Side chains at a nanobody interface with a Hymenobacter DUF4397 protein

The surface that the nanobody covered on its target, a DUF4397 domain-containing protein from Hymenobacter, consisted mostly of loops. It mixed nonpolar leucine, valine and proline side chains with polar serines and asparagines. All structures and binding changes described here came from computer prediction, with nothing measured at the bench.

Target sequence: MKTTFPHFLRPFLFSSLALASVLTSCSNDDEDTVAPVVPGTGQAQLIHVAPYNKVKFDFVVNDKKLVDVDYGKNTGYKTVDIGSATIKVKNSTSQADVLPGFSQSFEKDKSYSVFIYNPTASTLGSLVTTDDLTTPAAGKANIRFVNTGFDAGAITLTAVGSTPFFTNVAYGTAVAFSPIEAKTYSLEARNSLGVTLATKSNVSFSDGKSYTVVLRGRNSPAVPADEALTLDVIQNK

Starting nanobody: QLQLVESGGGLVQAGGSMRLSCAASRNIINFIMGWHRQAPGKQRELVAKIEGSITDYADSVKGRFTISRDNTKNTVYLQMNSLKVEDTAVYYCAATDLRDLRFYWGQGTQVTVSS

Co-folded model of the target and the binder:
């Protein structure tokens, strides 16, 4: 008999770089979407936004590989058992741990995102969020922002013709979901001096849906194209 | 790399004036330079920026604060006049290199305005 219990304790704000003050998720994978017919489960996804380590990562929970992911991609939500779990992220080819394994408590019917990013050019780290997928009011979508834009500094996420959605979001952090009008936007990531570093045109945020906007890549002119600063949009639900 | 070092902060009475300086470790002619501030319990906010001769200011400081730069000394200034208690904050120098868009912060200098 499988024993699971909810003993989730979120990482605390001031004690860890892995501490997330915000929520995130997205899924476009159709085979492991949320299936609430399995009591005592939650869901988790891995998002690979570490441009200095572009190898494929395995998402491993309690010594079981759930899925793998390439740089700049997300796995979509995968079912995880309730209770304390050990998360490992491995190089898919060598099977070496790319960072120390860490504990995560998964609660029933909760959604989690694990972002793997570069705290420094030579290190890997994780940012874990509990994703509040509460349906927004009619006519609204929920969005949040995650800043993993290396060397870009703090980022303001805005859109052409709009007031900013989120201001001065520090590197390696995420902000909570917030409602916006459900419509099409041309997104801009601006630094703290108002210089536009990345854009994404024709982004539709649909009524009743939740989205994670991520700035990824390296703020440098001499990087491969796939490492350039890029705004990705992940639909959480 | 660019290093930024602020100076000139301290205690000042409301209605008073203070000038902040930001010394850059190399030539700043191709940079946007700016000043931010962070009051206790608040997010860091842009106060003023300068690109070439073009300046821009937060509404809360327009007419009271002046940003300027001396490219021969690699230095940026913030002249703060008619100071208010709400101007109390840590003030940070900031820079963006227009050639590669890299961003740099200084360490900050405390400004305290007493009533």
């Amino acid at each position: 008999m499988k024993t699971t219990f909810p003993h989730f304790l979120r990482p605390f704000l001031f004690s860890s770089l892995a501490l997330a003050s915000v929520l995130t998720s997205c899924s476009n994978d159709d085979e492991d979407t949320v299936a609430p017919v399995v009591p005592g489960t939650g869901q988790a996804q891995l998002i690979h936004v570490a441009p200095y380590n572009k190898v494929k990562f395995d998402f491993v929970v309690n010594d079981k590989k759930l899925v793998d992911v390439d740089y700049g991609k997300n796995t979509g939500y995968k079912t995880v058992d309730i209770g304390s779990a050990t998360i490992k992220v491995k190089n898919s080819t060598s099977q070496a741990d790319v960072l120390p394994g860490f504990s995560q408590s998964f609660e029933k019917d909760k959604s989690y995102s694990v972002f793997i990013y570069n705290p420094t050019a030579s290190t890997l780290g994780s940012l874990v969020t509990t994703d509040d997928l509460t349906t927004p009011a009619a006519g609204k979508a929920n969005i949040r922002f995650v800043n993993t834009g290396f060397d870009a500094g703090a980022i303001t996420l805005t859109a052409v013709g709009s007031t900013p959605f989120f201001t001065n979001v520090a590197y390696g952090t995420a902000v909570a979901f917030s409602p916006i009008e459900a419509k099409t936007y041309s997104l801009e990531a601006r630094n703290s001096l108002g210089v536009t570093l990345a854009t994404k045109s024709n982004v539709s945020f649909s009524d009743g849906k939740s989205y994670t906007v991520v700035l990824r890549g390296r703020n440098s002119p001499a990087v491969p194209a796939d490492e350039a600063l890029t705004l990705d949009v992940i639909q959480n639900k | 790399q660019l290093q930024l070092v602020e100076s000139g902060g301290g205690l000042v009475q409301a209605g008073g004036s203070m000038r902040l300086s930001c010394a850059a470790s190399r030539n700043i002619i191709n940079f946007i330079m700016g000043w931010h501030r962070q009051a206790p319990g608040k997010q860091r906010e842009l106060v003023a920026k300068i690109e070439g001769s073009i300046t821009d200011y937060a509404d809360s400081v327009k007419g009271r604060f002046t940003i300027s730069r001396d490219n021969t000394k690699n230095t940026v200034y913030l002249q703060m006049n008619s100071l208010k208690v709400e101007d109390t904050a840590v003030y940070y120098c900031a820079a963006t290199d227009l050639r590669d868009l890299r961003f740099y912060w200084g360490q900050g200098t405390q400004v305290t305005v007493s009533s």

Residues were numbered sequentially along each chain, without an antibody numbering scheme. Each candidate was compared with the incumbent, the best design up to that point.

The first candidate had threonine in place of the binder's Met33 in CDR1, and leucine in place of both Arg102 and Phe103 in CDR3. Met33 had grazed target Leu193, Arg102 had formed a salt bridge with target Asp151, and Phe103 had rested against target Asn191, Ser192 and Leu193. It scored above the start and became the incumbent. The new side chains made only glancing contacts, but the binder's unchanged Leu98 now lay against target Val195. CDR3 may have settled into better nonpolar packing, though no single substitution could be credited.

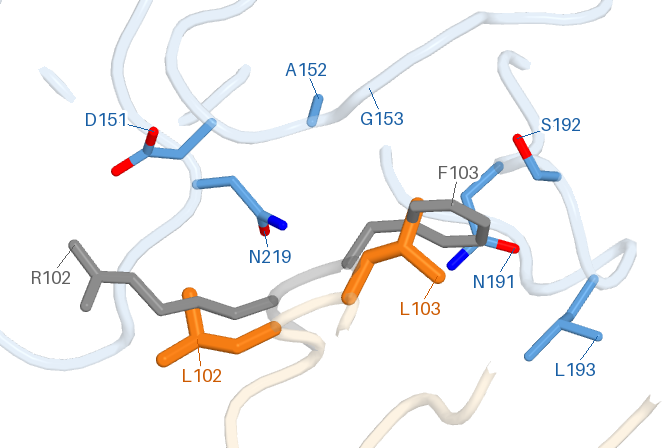
Leucine in place of Arg102 and Phe103 near target Asp151, Leu193 and Asn219, with old side chains gray, new ones orange and target residues blue. Throughout, dashed lines are the polar contacts of just the one model drawn; the text follows the consensus of the predictions, so the two can differ.

Next came isoleucine in place of Gly34, valine in place of Thr96 and tyrosine in place of Leu101. Gly34 had brushed target Leu193, while Thr96 had hydrogen-bonded to target Asn191 and contacted Val195. Leu101 had leaned on target Leu197, its backbone hydrogen-bonded to Asn219. The candidate scored far below the incumbent and could not be placed reliably on the target. Crowding or the loss of threonine's hydroxyl could have been responsible.

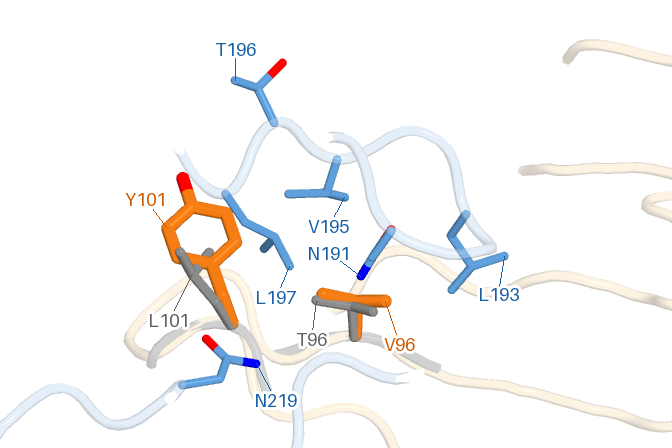
Tyrosine in place of Leu101 and valine in place of Thr96, overlaid on the incumbent's pose near target Asn191, Val195 and Leu197.

Glutamine in place of Lys49 altered a CDR2 residue that had both packed against target Leu193 and hydrogen-bonded to its backbone. This candidate was predicted to bind far more weakly, and its position was uncertain. Shorter and uncharged, glutamine probably could not match lysine's reach to the backbone carbonyl.

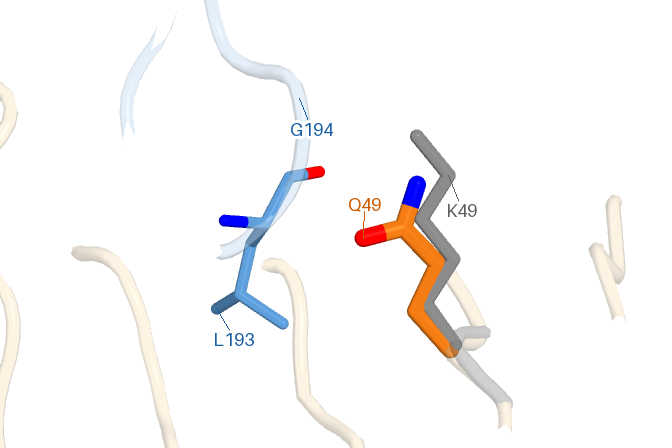
Glutamine in place of Lys49, overlaid on the incumbent's pose beside target Leu193 and Gly194.

Another candidate carried phenylalanine in place of Glu51, which had no stable target contact, and serine in place of Leu101, the partner of target Leu197. It scored far below the incumbent, and no dependable complex emerged. Serine may have offered Leu197 too little nonpolar surface, but the phenylalanine's effect could not be separated.

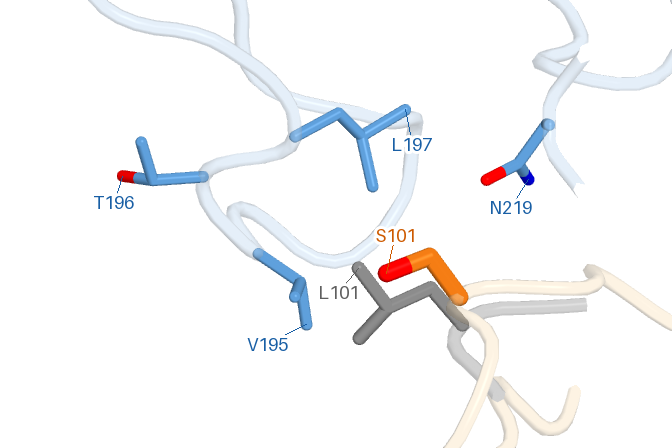
Serine in place of Leu101, overlaid on the incumbent's pose near target Leu197 and Asn219.

Serine in place of Leu102 changed a side chain that had only skimmed target Asn219. Predicted binding was far weaker. Serine skimmed the same residue, so the contacts did not explain the loss.

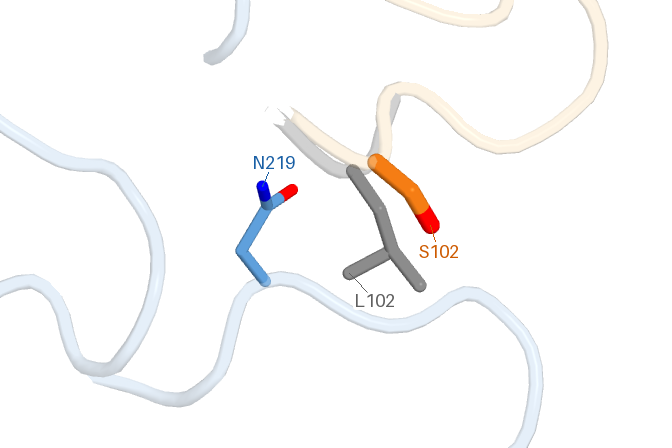
Serine in place of Leu102 beside target Asn219.

Threonine in place of Asp100, which had rested on target Pro221, was paired with proline in place of Leu102, near target Asn219. The pair scored far below the incumbent, leaving no trustworthy contacts to read. Proline restricts the backbone and lacks an amide hydrogen, so it may have distorted CDR3.

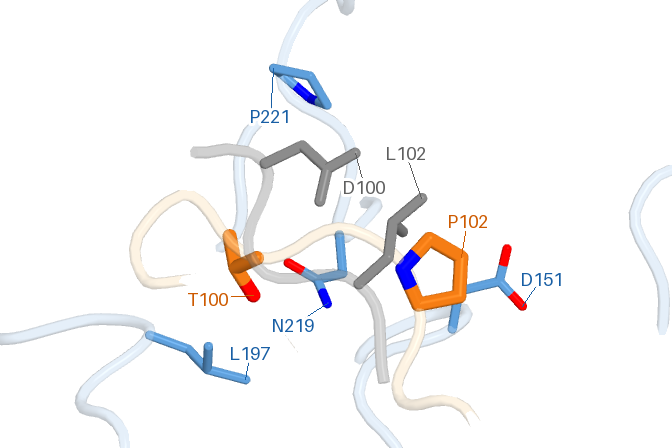
Threonine in place of Asp100 and proline in place of Leu102, overlaid on the incumbent's pose near target Asn219 and Pro221.

Serine in place of Ile54 affected a CDR2 position without lasting target contact. The candidate scored about level with the incumbent, which was retained. Serine made no lasting contact either, suggesting that the position lay outside the interface.

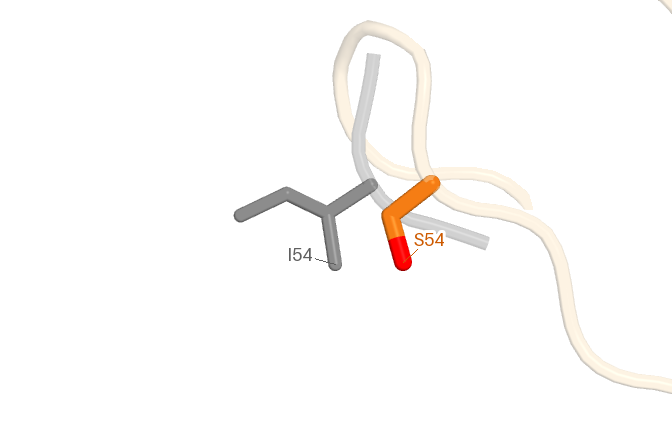
Serine in place of Ile54, with no target residue close enough to draw.

The next candidate had valine in place of Ile32, which had contacted target Leu193 and Val195, and asparagine in place of Asp97, which had no consistent target partner. It was predicted to bind more tightly, and both substitutions were carried forward. Val32 kept the Val195 contact, Asn97 still lacked a partner, and the binder's Leu102 now sat against target Pro221. Either the smaller side chain or the removed charge might have adjusted how the loops fitted.

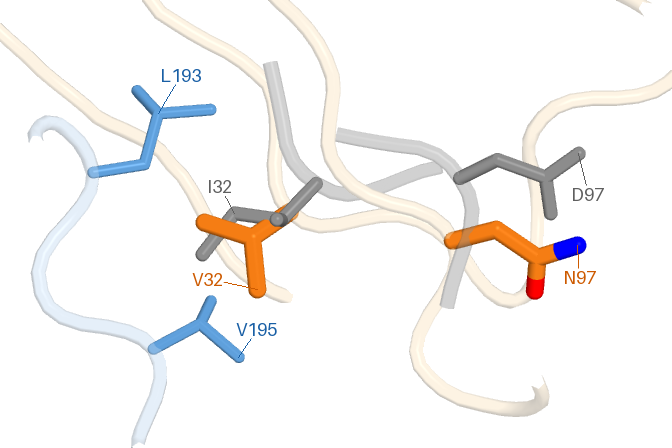
Valine in place of Ile32 and asparagine in place of Asp97, with target Leu193 and Val195.

Methionine in place of Leu98 came with serine in place of Leu102. These leucines had packed against target Val195 and Pro221, respectively. The result scored below the new incumbent. Methionine preserved the Val195 contact, whereas serine only grazed target Asn219 and Pro221, making lost packing at position 102 a plausible cause.

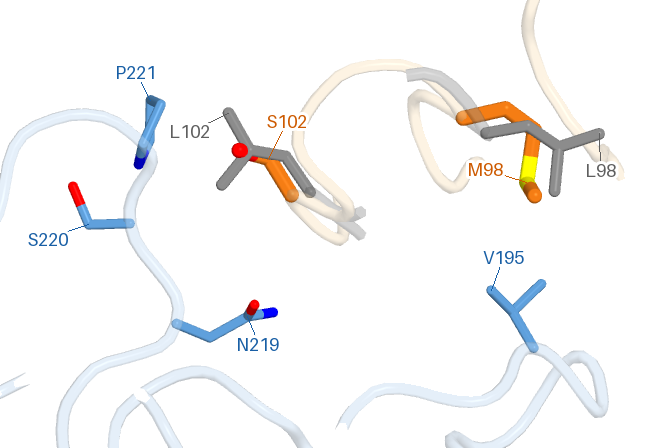
Methionine in place of Leu98 and serine in place of Leu102, near target Val195, Asn219 and Pro221.

Asparagine in place of Leu101 replaced the residue that lay on target Leu197 and made a backbone hydrogen bond to Asn219. The candidate was predicted to bind more weakly. Both contacts survived, so the likely cost was setting a polar amide against a nonpolar leucine.

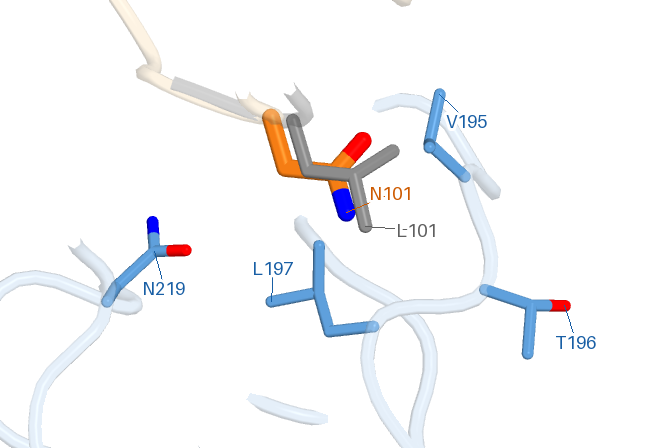
Asparagine in place of Leu101 beside target Leu197 and Asn219.

Methionine in place of Ala94 lengthened a side chain that had nestled against target Leu193. This scored far below the incumbent, with no reliable binding arrangement. A space suited to a methyl group probably could not hold methionine.

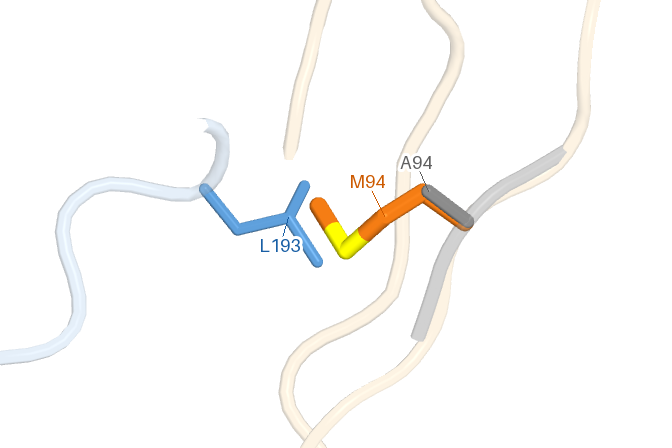
Methionine in place of Ala94, overlaid on the incumbent's pose beside target Leu193.

A further candidate combined isoleucine in place of Val32, aspartate in place of Gly34 and glycine in place of Leu102. The old residues had met target Val195, Leu193 (lightly) and Pro221, respectively. It was predicted to bind far more weakly, and its placement was unresolved. A charge beside Leu193 or lost packing on Pro221 could each have contributed.

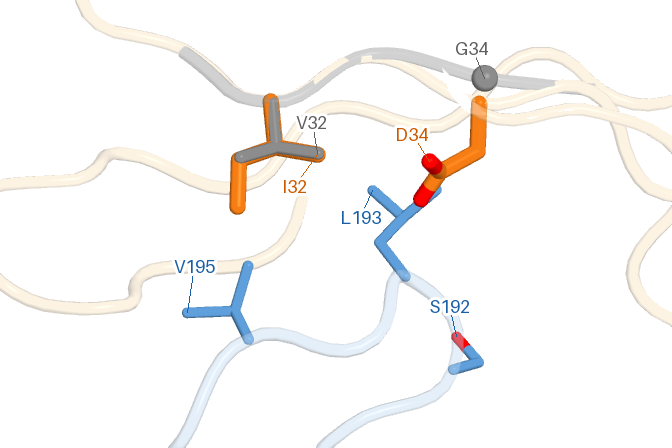
Isoleucine in place of Val32 and aspartate in place of Gly34, overlaid on the incumbent's pose near target Ser192, Leu193 and Val195.

Aspartate in place of Asn30, which had no persistent target contact, accompanied proline in place of Leu102, the partner of target Pro221. Together they scored far below the incumbent and gave no convincing complex. Backbone strain from proline was again plausible, although its effect was not isolated.

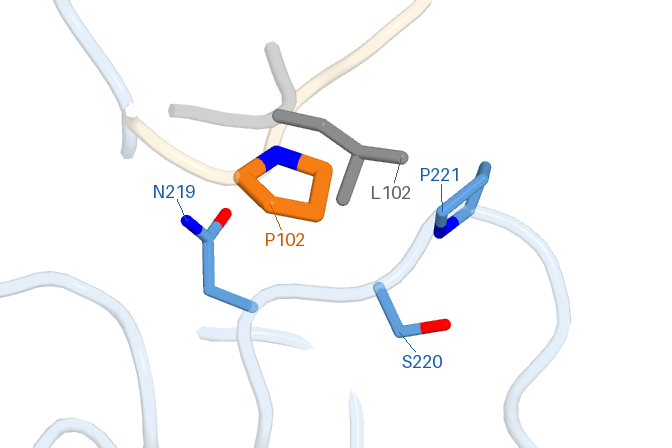
Proline in place of Leu102, overlaid on the incumbent's pose near target Asn219, Ser220 and Pro221.

Threonine in place of Asp100 was then tried alone, in an incumbent whose aspartate only brushed target Pro221. The candidate scored above the incumbent and replaced it. Threonine packed against Pro221, its methyl group perhaps suiting the nonpolar ring better than a carboxylate did. This pointed to proline as the problem in the earlier pairing with Thr100, although the incumbent had since changed.

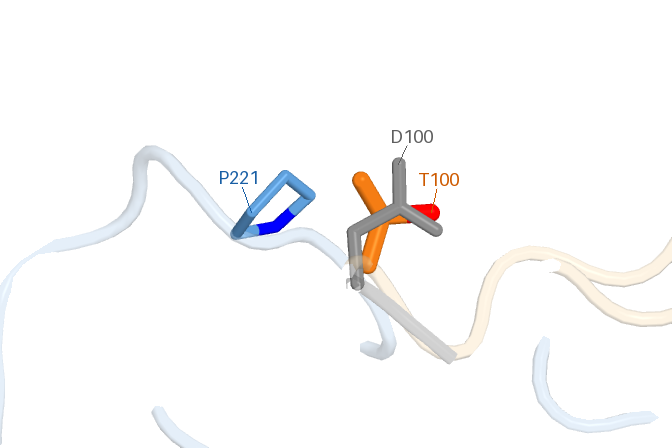
Threonine in place of Asp100 beside target Pro221.

That candidate was the best overall, carrying Val32, Thr33, Asn97, Thr100, Leu102 and Leu103. It scored far above the start, with a confidently predicted interface.

Final nanobody: QLQLVESGGGLVQAGGSMRLSCAASRNIINFVTGWHRQAPGKQRELVAKIEGSITDYADSVKGRFTISRDNTKNTVYLQMNSLKVEDTAVYYCAATNLRTLLLYWGQGTQVTVSS

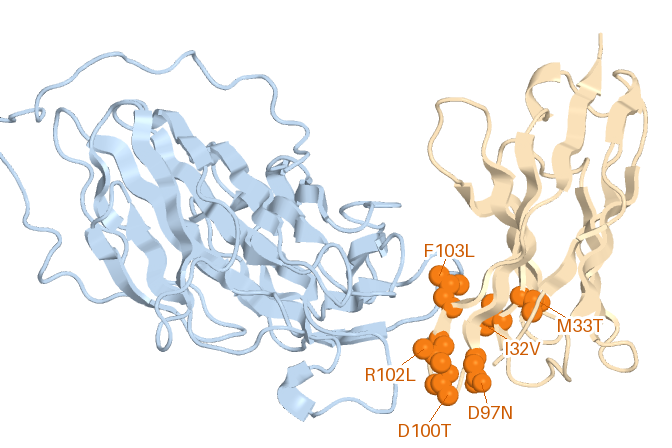
The whole final complex, target pale blue and binder pale orange, with side chains that differ from the start as orange spheres.

Overall, the predictions favored a binder that fitted closely around target Leu193, using Val32, His36, a long Lys49 that reached the target backbone, and a small Ala94. The binder's Thr96 hydrogen-bonded to target Asn191. Framework His36 and Trp105 met target Ser192, and framework Gln43 and Arg44 hydrogen-bonded to target Asn168, though these framework residues were never varied.

Along CDR3, the favored design matched nonpolar surfaces: Leu98 on target Val195, Leu101 on target Leu197, and Thr100 and Leu102 on target Pro221. The predictions argued against glutamine at binder position 49, bulk at 94 and small polar replacements for the leucines at 101 and 102. On the weaker evidence of combined substitutions, they also disfavored enlarging Gly34 or putting proline or glycine at 102.